# Substitutions in a minibinder against Mycobacterium leprae corrinoid adenosyltransferase

A protein surface that mixes oily side chains with charged and polar groups poses two chemical problems at once. A binder has to cover the nonpolar parts closely, and it has to offer new partners to any polar groups that it cuts off from water. The site considered here, on corrinoid adenosyltransferase from Mycobacterium leprae, presented such a mixture, spread over helices, strands and loops.

Target sequence: MAIHLTRIYTRTGDNGTTGLSDFSRVAKTDLRLVAYADCDETNSAIGVALALGNPDQKITDVLQQIQNDLFDAGADLSTPMQDSVRNPEYPQLRITQTHIDRLEEWCDTYNTPLPTLNSFVLPGGSPLSALLHVARTVARRAERSAWAAVEAHPGVVSMLPAKYLNRLSDLLFILSRVANTGNDVLWRPGG

Starting binder, 64 residues in three helices: SRKEEAEEAYAFLQGAIYAGGKEDPNDLEFIAEVLKDYIKNGKFPEVRRFAKKALKQLREALAR

Folding the sequences together gives this model.
Amino acid sequence: MAIHLTRIYTRTGDNGTTGLSDFSRVAKTDLRLVAYADCDETNSAIGVALALGNPDQKITDVLQQIQNDLFDAGADLSTPMQDSVRNPEYPQLRITQTHIDRLEEWCDTYNTPLPTLNSFVLPGGSPLSALLHVARTVARRAERSAWAAVEAHPGVVSMLPAKYLNRLSDLLFILSRVANTGNDVLWRPGG
Amino acid sequence: SRKEEAEEAYAFLQGAIYAGGKEDPNDLEFIAEVLKDYIKNGKFPEVRRFAKKALKQLREALAR
Repeated sequence: MAIHLTRIYTRTGDNGTTGLSDFSRVAKTDLRLVAYADCDETNSAIGVALALGNPDQKITDVLQQIQNDLFDAGADLSTPMQDSVRNPEYPQLRITQTHIDRLEEWCDTYNTPLPTLNSFVLPGGSPLSALLHVARTVARRAERSAWAAVEAHPGVVSMLPAKYLNRLSDLLFILSRVANTGNDVLWRPGG
Repeated sequence: SRKEEAEEAYAFLQGAIYAGGKEDPNDLEFIAEVLKDYIKNGKFPEVRRFAKKALKQLREALAR
């Protein structure tokens, strides 16, 4: 497939609107747009962790699969659920329970060997850990935006992207601990 | 398999629509070019029909 871009920009977004995957036009402040933009930011934060954190190959593979899933999550959030019913002849880009189950499997795999914590973890430590903590907090914001989109558009927005982001934040916390190899920075209550 | 390949082609076109739609400004020219290319050169007739339908919907949205 060859694609030729003859213009770097268009003016279709200059009036404060943008298109969904079904080509409907919505305000750039629409909560669905906020949600998939936050998925994109989460994906970027993971990209930074990959580029600067120097993870081993196993964690690299996990994070790259998550980046692919986050693309699909954004597509899902931008695709009204009614579109699935209207176009049954092909599978749509959707987050499924399988995507979420895989996150849970990784959570179990990576959490099992970690030592029990006696306090809350402060973000930091190794470069990879610090960057994964940033990605975690961005993922938590994306989850809230996804739930807000669900609430604003009942029956239109799938809950599965929000559930995916919820579990993703758990996995990113676990991986940040793995990246610290027992040197987590712990909160001292009251100072 | 043919089914898996066709599903990958559908996924690619859907992904291109999403990626172009989320750009700021919205990149409708990119979406149109991807759809036109598959209409002309795409392997699977059913996916070419999807691309034709999507391109028609895009043009109708632009006329509003």

Every structure and binding outcome described here was predicted by computation, and none was measured. Each candidate was made from the baseline, meaning the best design up to that point, and was compared with it. Substitutions always refer to the binder.

1. K22Y in helix 1, together with L58F in helix 3, was predicted to be deleterious. The pair replaced a flexible positive side chain and an aliphatic one with aromatic rings. Neither the starting design nor this candidate could be placed reliably on the target, so contacts could not explain the loss, and neither substitution could be blamed alone.

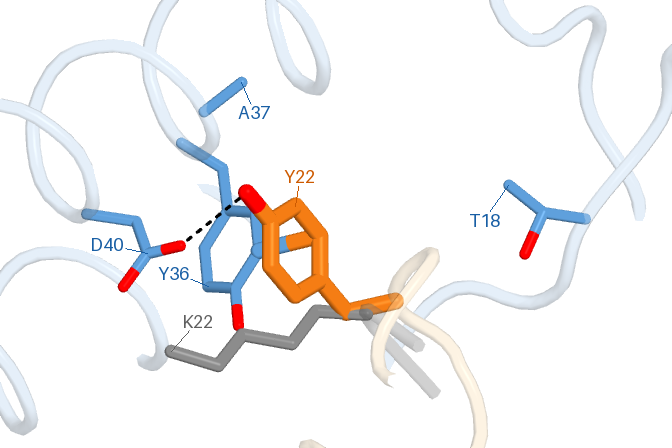
K22Y, with the old side chain in gray, the new one in orange, and target residues T18, Y36, A37 and D40 in blue. Here and below, any dashes link polar atoms that lie close in one sampled model; the description keeps to bonds found in a majority of the models.

2. Y18S, in helix 1, gave a poorer predicted binder. Serine kept a hydroxyl group but gave up the large ring that carried it. A loss of packing surface was a reasonable inference, although the binding geometry was uncertain both before and after. Tyrosine stayed.

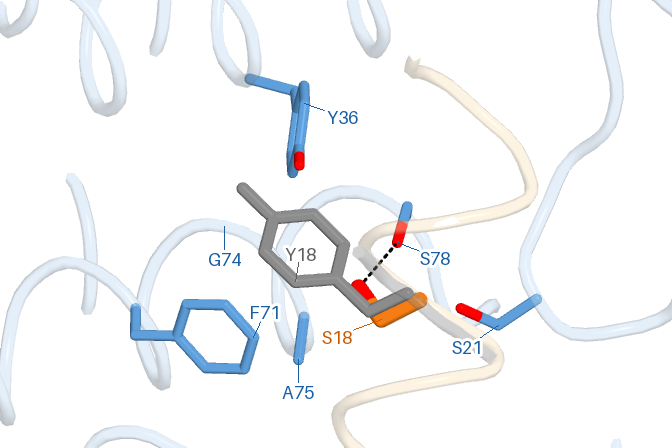
Y18S with target residues S21, Y36, F71, G74, A75 and S78.

3. A54W, in helix 3, was predicted to be neutral. The alanine had no dependable contacts to compare, whereas the tryptophan lay against target F23 and R86, both chemically suitable partners for an indole ring. Plausible contacts thus brought no evident advantage, and the substitution was not kept.

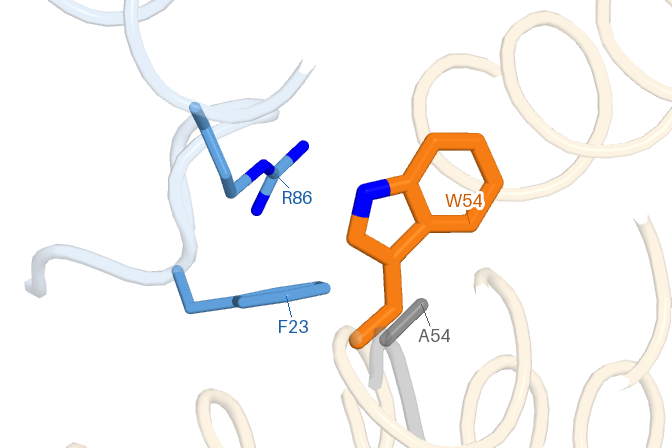
A54W with target residues F23 and R86.

4. D27N, in the loop between helices 1 and 2, left predicted affinity about the same. Asparagine removed a negative charge while nearly preserving the shape of the side chain. Neither version had a well-defined position on the target, so little could be concluded about that charge, and the baseline stood.

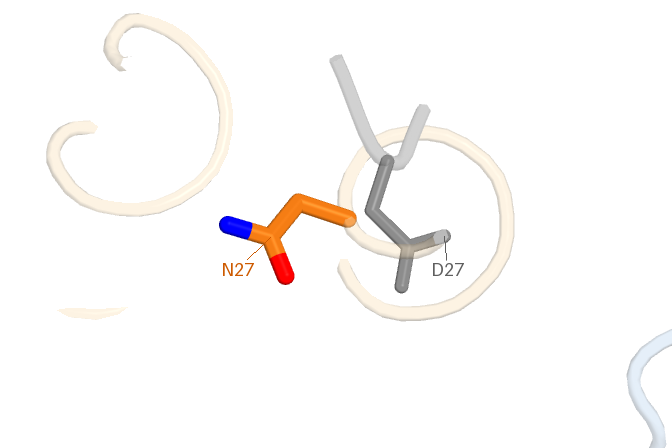
D27N, with the old binder laid onto the new pose and no target residue near enough to draw.

5. G15F, in helix 1, was expected to hurt binding. It put a bulky ring where there had been no side chain. The position may have had little room to spare, but without a trustworthy model of either complex, crowding remained a guess. Glycine was retained.

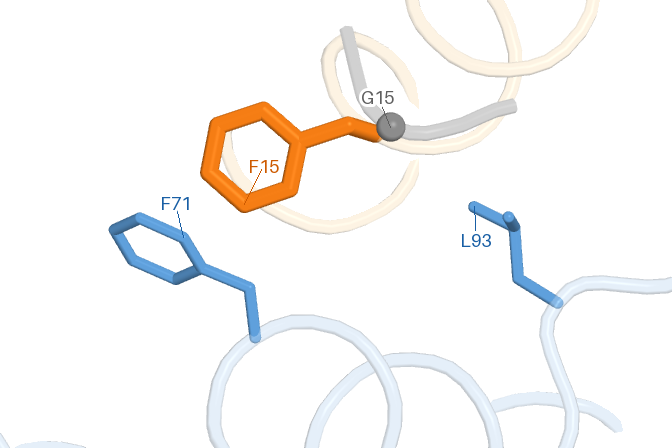
G15F with target residues F71 and L93.

6. With Y10F, also in helix 1, predicted binding hardly changed. The substitution removed the hydroxyl and kept the ring, suggesting that the hydroxyl mattered little in this background. Both complexes were too uncertain for a comparison of contacts, and tyrosine stayed.

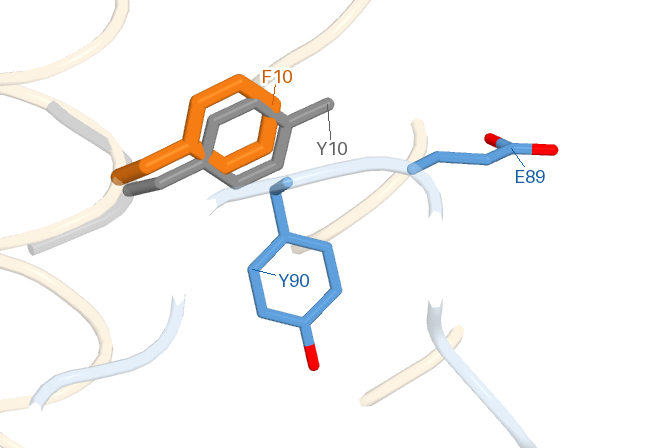
Y10F with target residues E89 and Y90.

7. The loop substitution N26Q was predicted to be neutral. Glutamine, which carries the same amide one carbon farther out, rested against target T10 and T12 and formed a hydrogen bond with T12. The asparagine's partners were unresolved, so there was no telling what these contacts had replaced. The starting design remained the baseline.

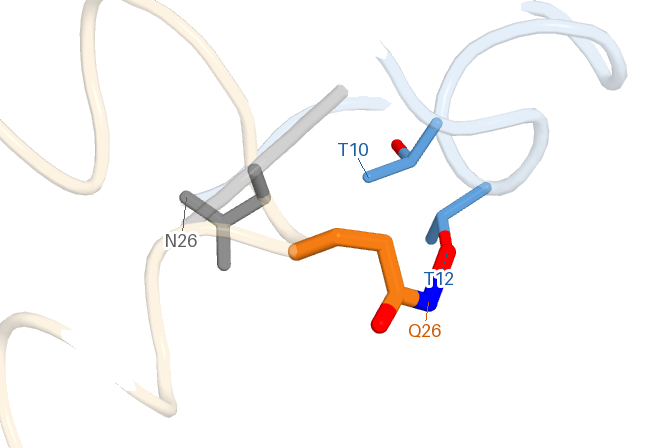
N26Q with target residues T10 and T12, the old binder laid onto the new pose.

8. With G21V, near the end of helix 1, predicted affinity rose. Where the glycine version had lacked a reliable placement, the valine settled against target L20. Two aliphatic side chains can shield each other from water, and this small hydrophobic contact probably helped to seat the helix. G21V was carried forward in the new baseline.

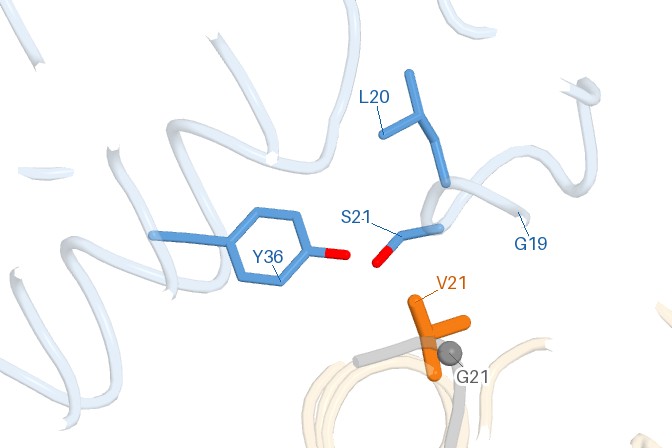
G21V with target residues G19, L20, S21 and Y36.

9. A54M and Q57A, both in helix 3, made a far poorer predicted binder. In the baseline, binder A54 only grazed target F23 and V85, while binder Q57 packed against both and hydrogen-bonded to the backbone of target D22. The candidate no longer had a well-defined binding position. Losing the glutamine's reach and amide was a plausible cause, but the methionine could also have contributed. Both substitutions were dropped.

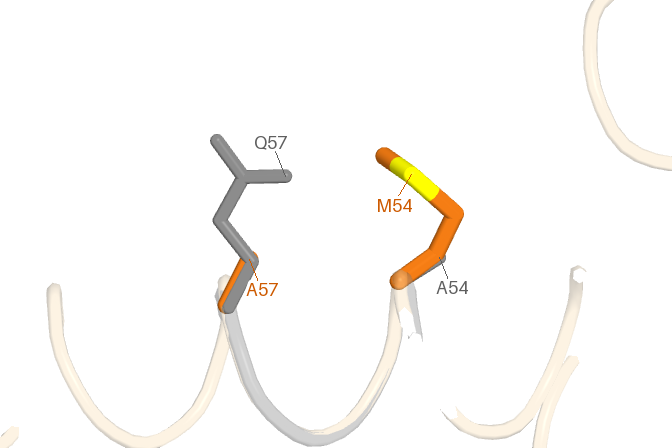
Q57A and A54M, with the old binder laid onto the new pose and no target residue near enough to draw.

10. Combining K3S and G15W in helix 1 was predicted to be deleterious. Binder K3 had lightly brushed target Y90, and binder G15 had just reached target F71 and L93. Afterward, the complex could not be modelled with confidence. The result agreed with G15F in suggesting that large rings fit poorly at position 15, although the effect of K3S was not separated out. Neither was kept.

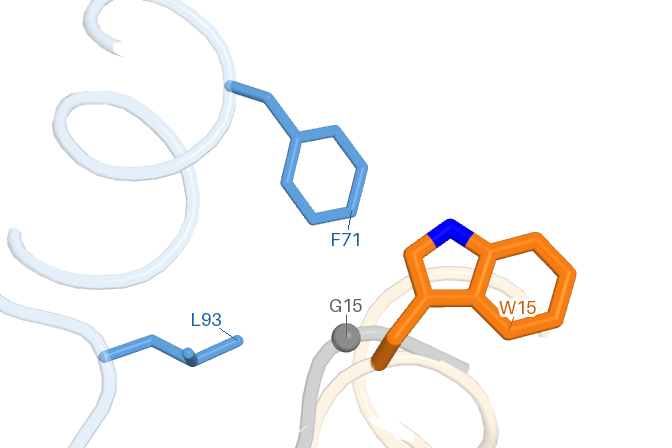
G15W with target residues F71 and L93.

11. E7D in helix 1, paired with L28Y in helix 2, was predicted to be strongly beneficial. Binder E7 had touched target Y90 and P91, and the shorter aspartate touched only P91. Binder L28 had lacked a consistent partner, whereas the tyrosine lay against target F23 and hydrogen-bonded to target R25, a pairing suited to a ring with a polar tip. The binder also shifted. Its D24 gained a salt bridge with target K28, and its N26 gained hydrogen bonds to target T18 and the backbone of target G19. Meanwhile, binder A6, K22 and P25 lost their packing against target Y90, D40 and T18, respectively. The tyrosine offered an appealing explanation, but neither substitution was tried alone, so the credit belonged to the pair. Both joined G21V in the baseline.

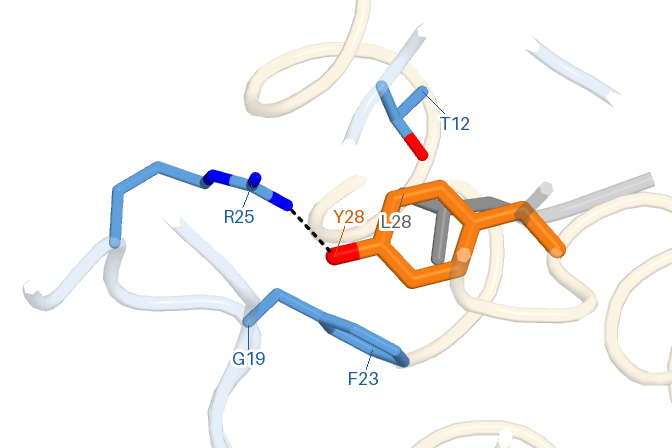
L28Y with target residues T12, G19, F23 and R25.

12. F50I, in helix 3, caused a steep fall in predicted affinity. The phenylalanine had rested against target Y90, and with isoleucine the binder had no dependable placement. Since both side chains are hydrophobic, the position seemed to need the reach or flat face of a ring. Phenylalanine stayed.

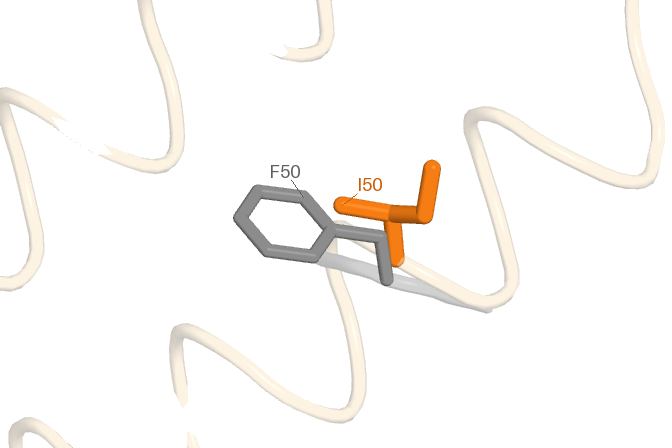
F50I, with the old binder laid onto the new pose and no target residue near enough to draw.

13. Y10I, in helix 1, was expected to hurt binding greatly. Isoleucine still contacted target Y90, as tyrosine had, but the binder moved. Its D24 lost the salt bridge to target K28, and its N26 lost the hydrogen bonds to target T18 and G19. Binder K22 and P25 regained their packing against target D40 and T18, while binder E23 came close to the like charge of target D40. The ring may therefore have held the binder in an orientation that let its loop make polar contacts. The baseline was unchanged.

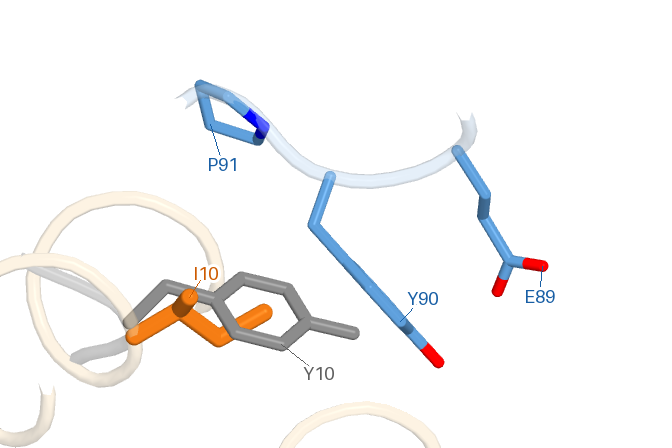
Y10I with target residues E89, Y90 and P91.

14. E33D in helix 2 and F50Y in helix 3 were together predicted to be neutral. Binder E33 had made no persistent contact, whereas the aspartate formed a salt bridge with target R7. The tyrosine met target Y90, as phenylalanine had. As the binder shifted, its F12 reached target M1 and I3, its Q14 lost packing against target Q92, and its D24 approached the negative charge of target D14. Gains and losses may have cancelled, and the result was consistent with a preference for a ring at position 50. Neither substitution was adopted.

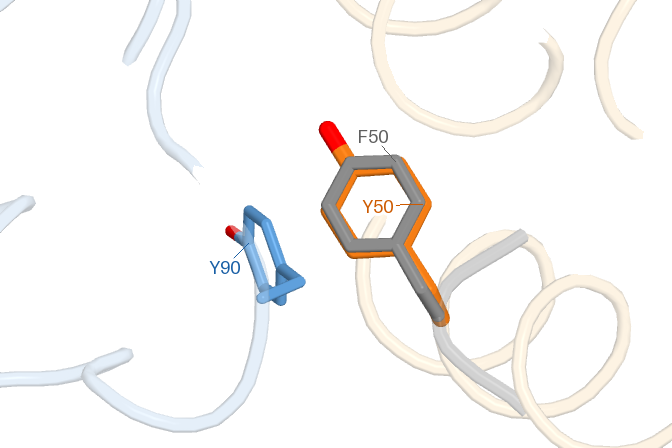
F50Y with target residue Y90.

15. Q14F, in helix 1, lowered predicted affinity. The glutamine had packed against target Q92 and L93 and hydrogen-bonded to the backbone of target P91 and L93. Phenylalanine touched all three residues but could not supply those bonds. The binder moved, so that its Y10 gained contact with target P91 as its D7 lost it, and its K53 gained a salt bridge with target E89 and packing against target Y90. These additions apparently did not make up for the missing amide, and glutamine stayed.

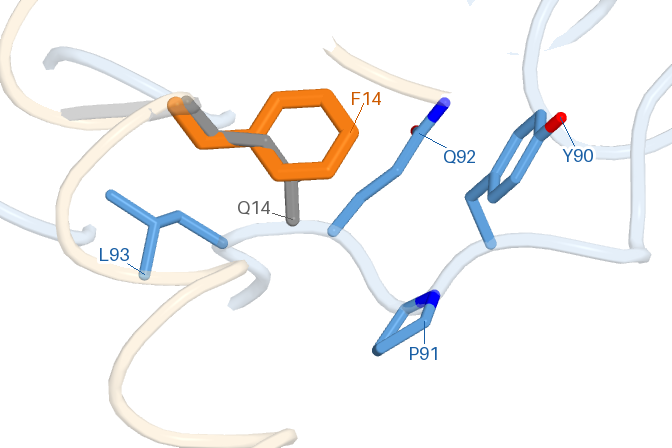
Q14F with target residues Y90, P91, Q92 and L93.

16. E33V, in helix 2, gave a slightly better predicted binder. It exchanged a negative charge for a small nonpolar side chain. Neither residue engaged the target consistently, so the contacts did not explain the modest gain. E33V was carried forward.

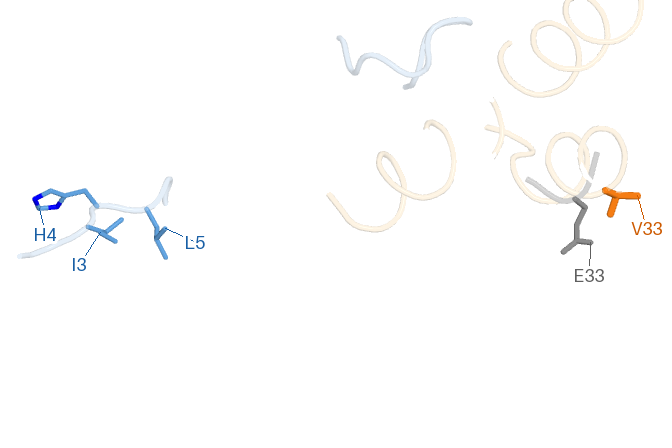
E33V with target residues I3, H4 and L5.

The best design overall was candidate 16, which carried E7D, G21V, L28Y and E33V. It was a far better predicted binder than the starting design, and its interface was modelled with confidence.

Final sequence: SRKEEADEAYAFLQGAIYAGVKEDPNDYEFIAVVLKDYIKNGKFPEVRRFAKKALKQLREALAR

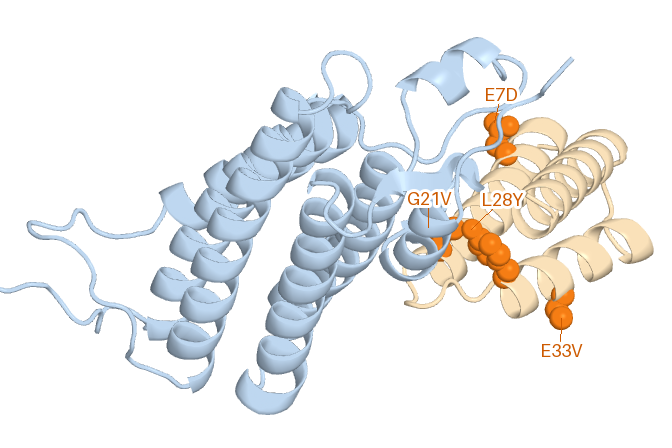
The whole final complex, with the target in pale blue, the binder in pale orange, and side chains that differ from the start as orange spheres.

Taken together, the predictions favored a binder that covered the target's nonpolar groups with side chains of suitable shape. Aromatic rings at binder positions 10 and 50 met target Y90, and a compact hydrophobic valine at 21 met target L20 and S21. Binder Y28, introduced together with D7, covered target F23 alongside binder I17, I31, Q57 and L58, while also bonding to target R25. Binder Y18 lay against target Y36, F71, G74, A75 and S78, which probably explained why serine had been a poor replacement.

The predictions also favored well-placed polar groups. The amide of binder Q14 bonded to the target backbone at P91 and L93, and that of binder N26 to target T18, G19 and R25. Binder K22 and D24 supplied opposite charges to target D40 and K28, although neither salt bridge was tested in isolation.

The changes to avoid, according to the predictions, were isoleucine in place of the rings at 10 and 50, a small residue at 18, a ring in place of the amide at 14, and bulky aromatics at 15. The pairs K22Y with L58F and A54M with Q57A were also disfavored. Extra contacts alone did not ensure higher predicted affinity, which appeared to depend on keeping the packing and the hydrogen bonds satisfied in the same orientation.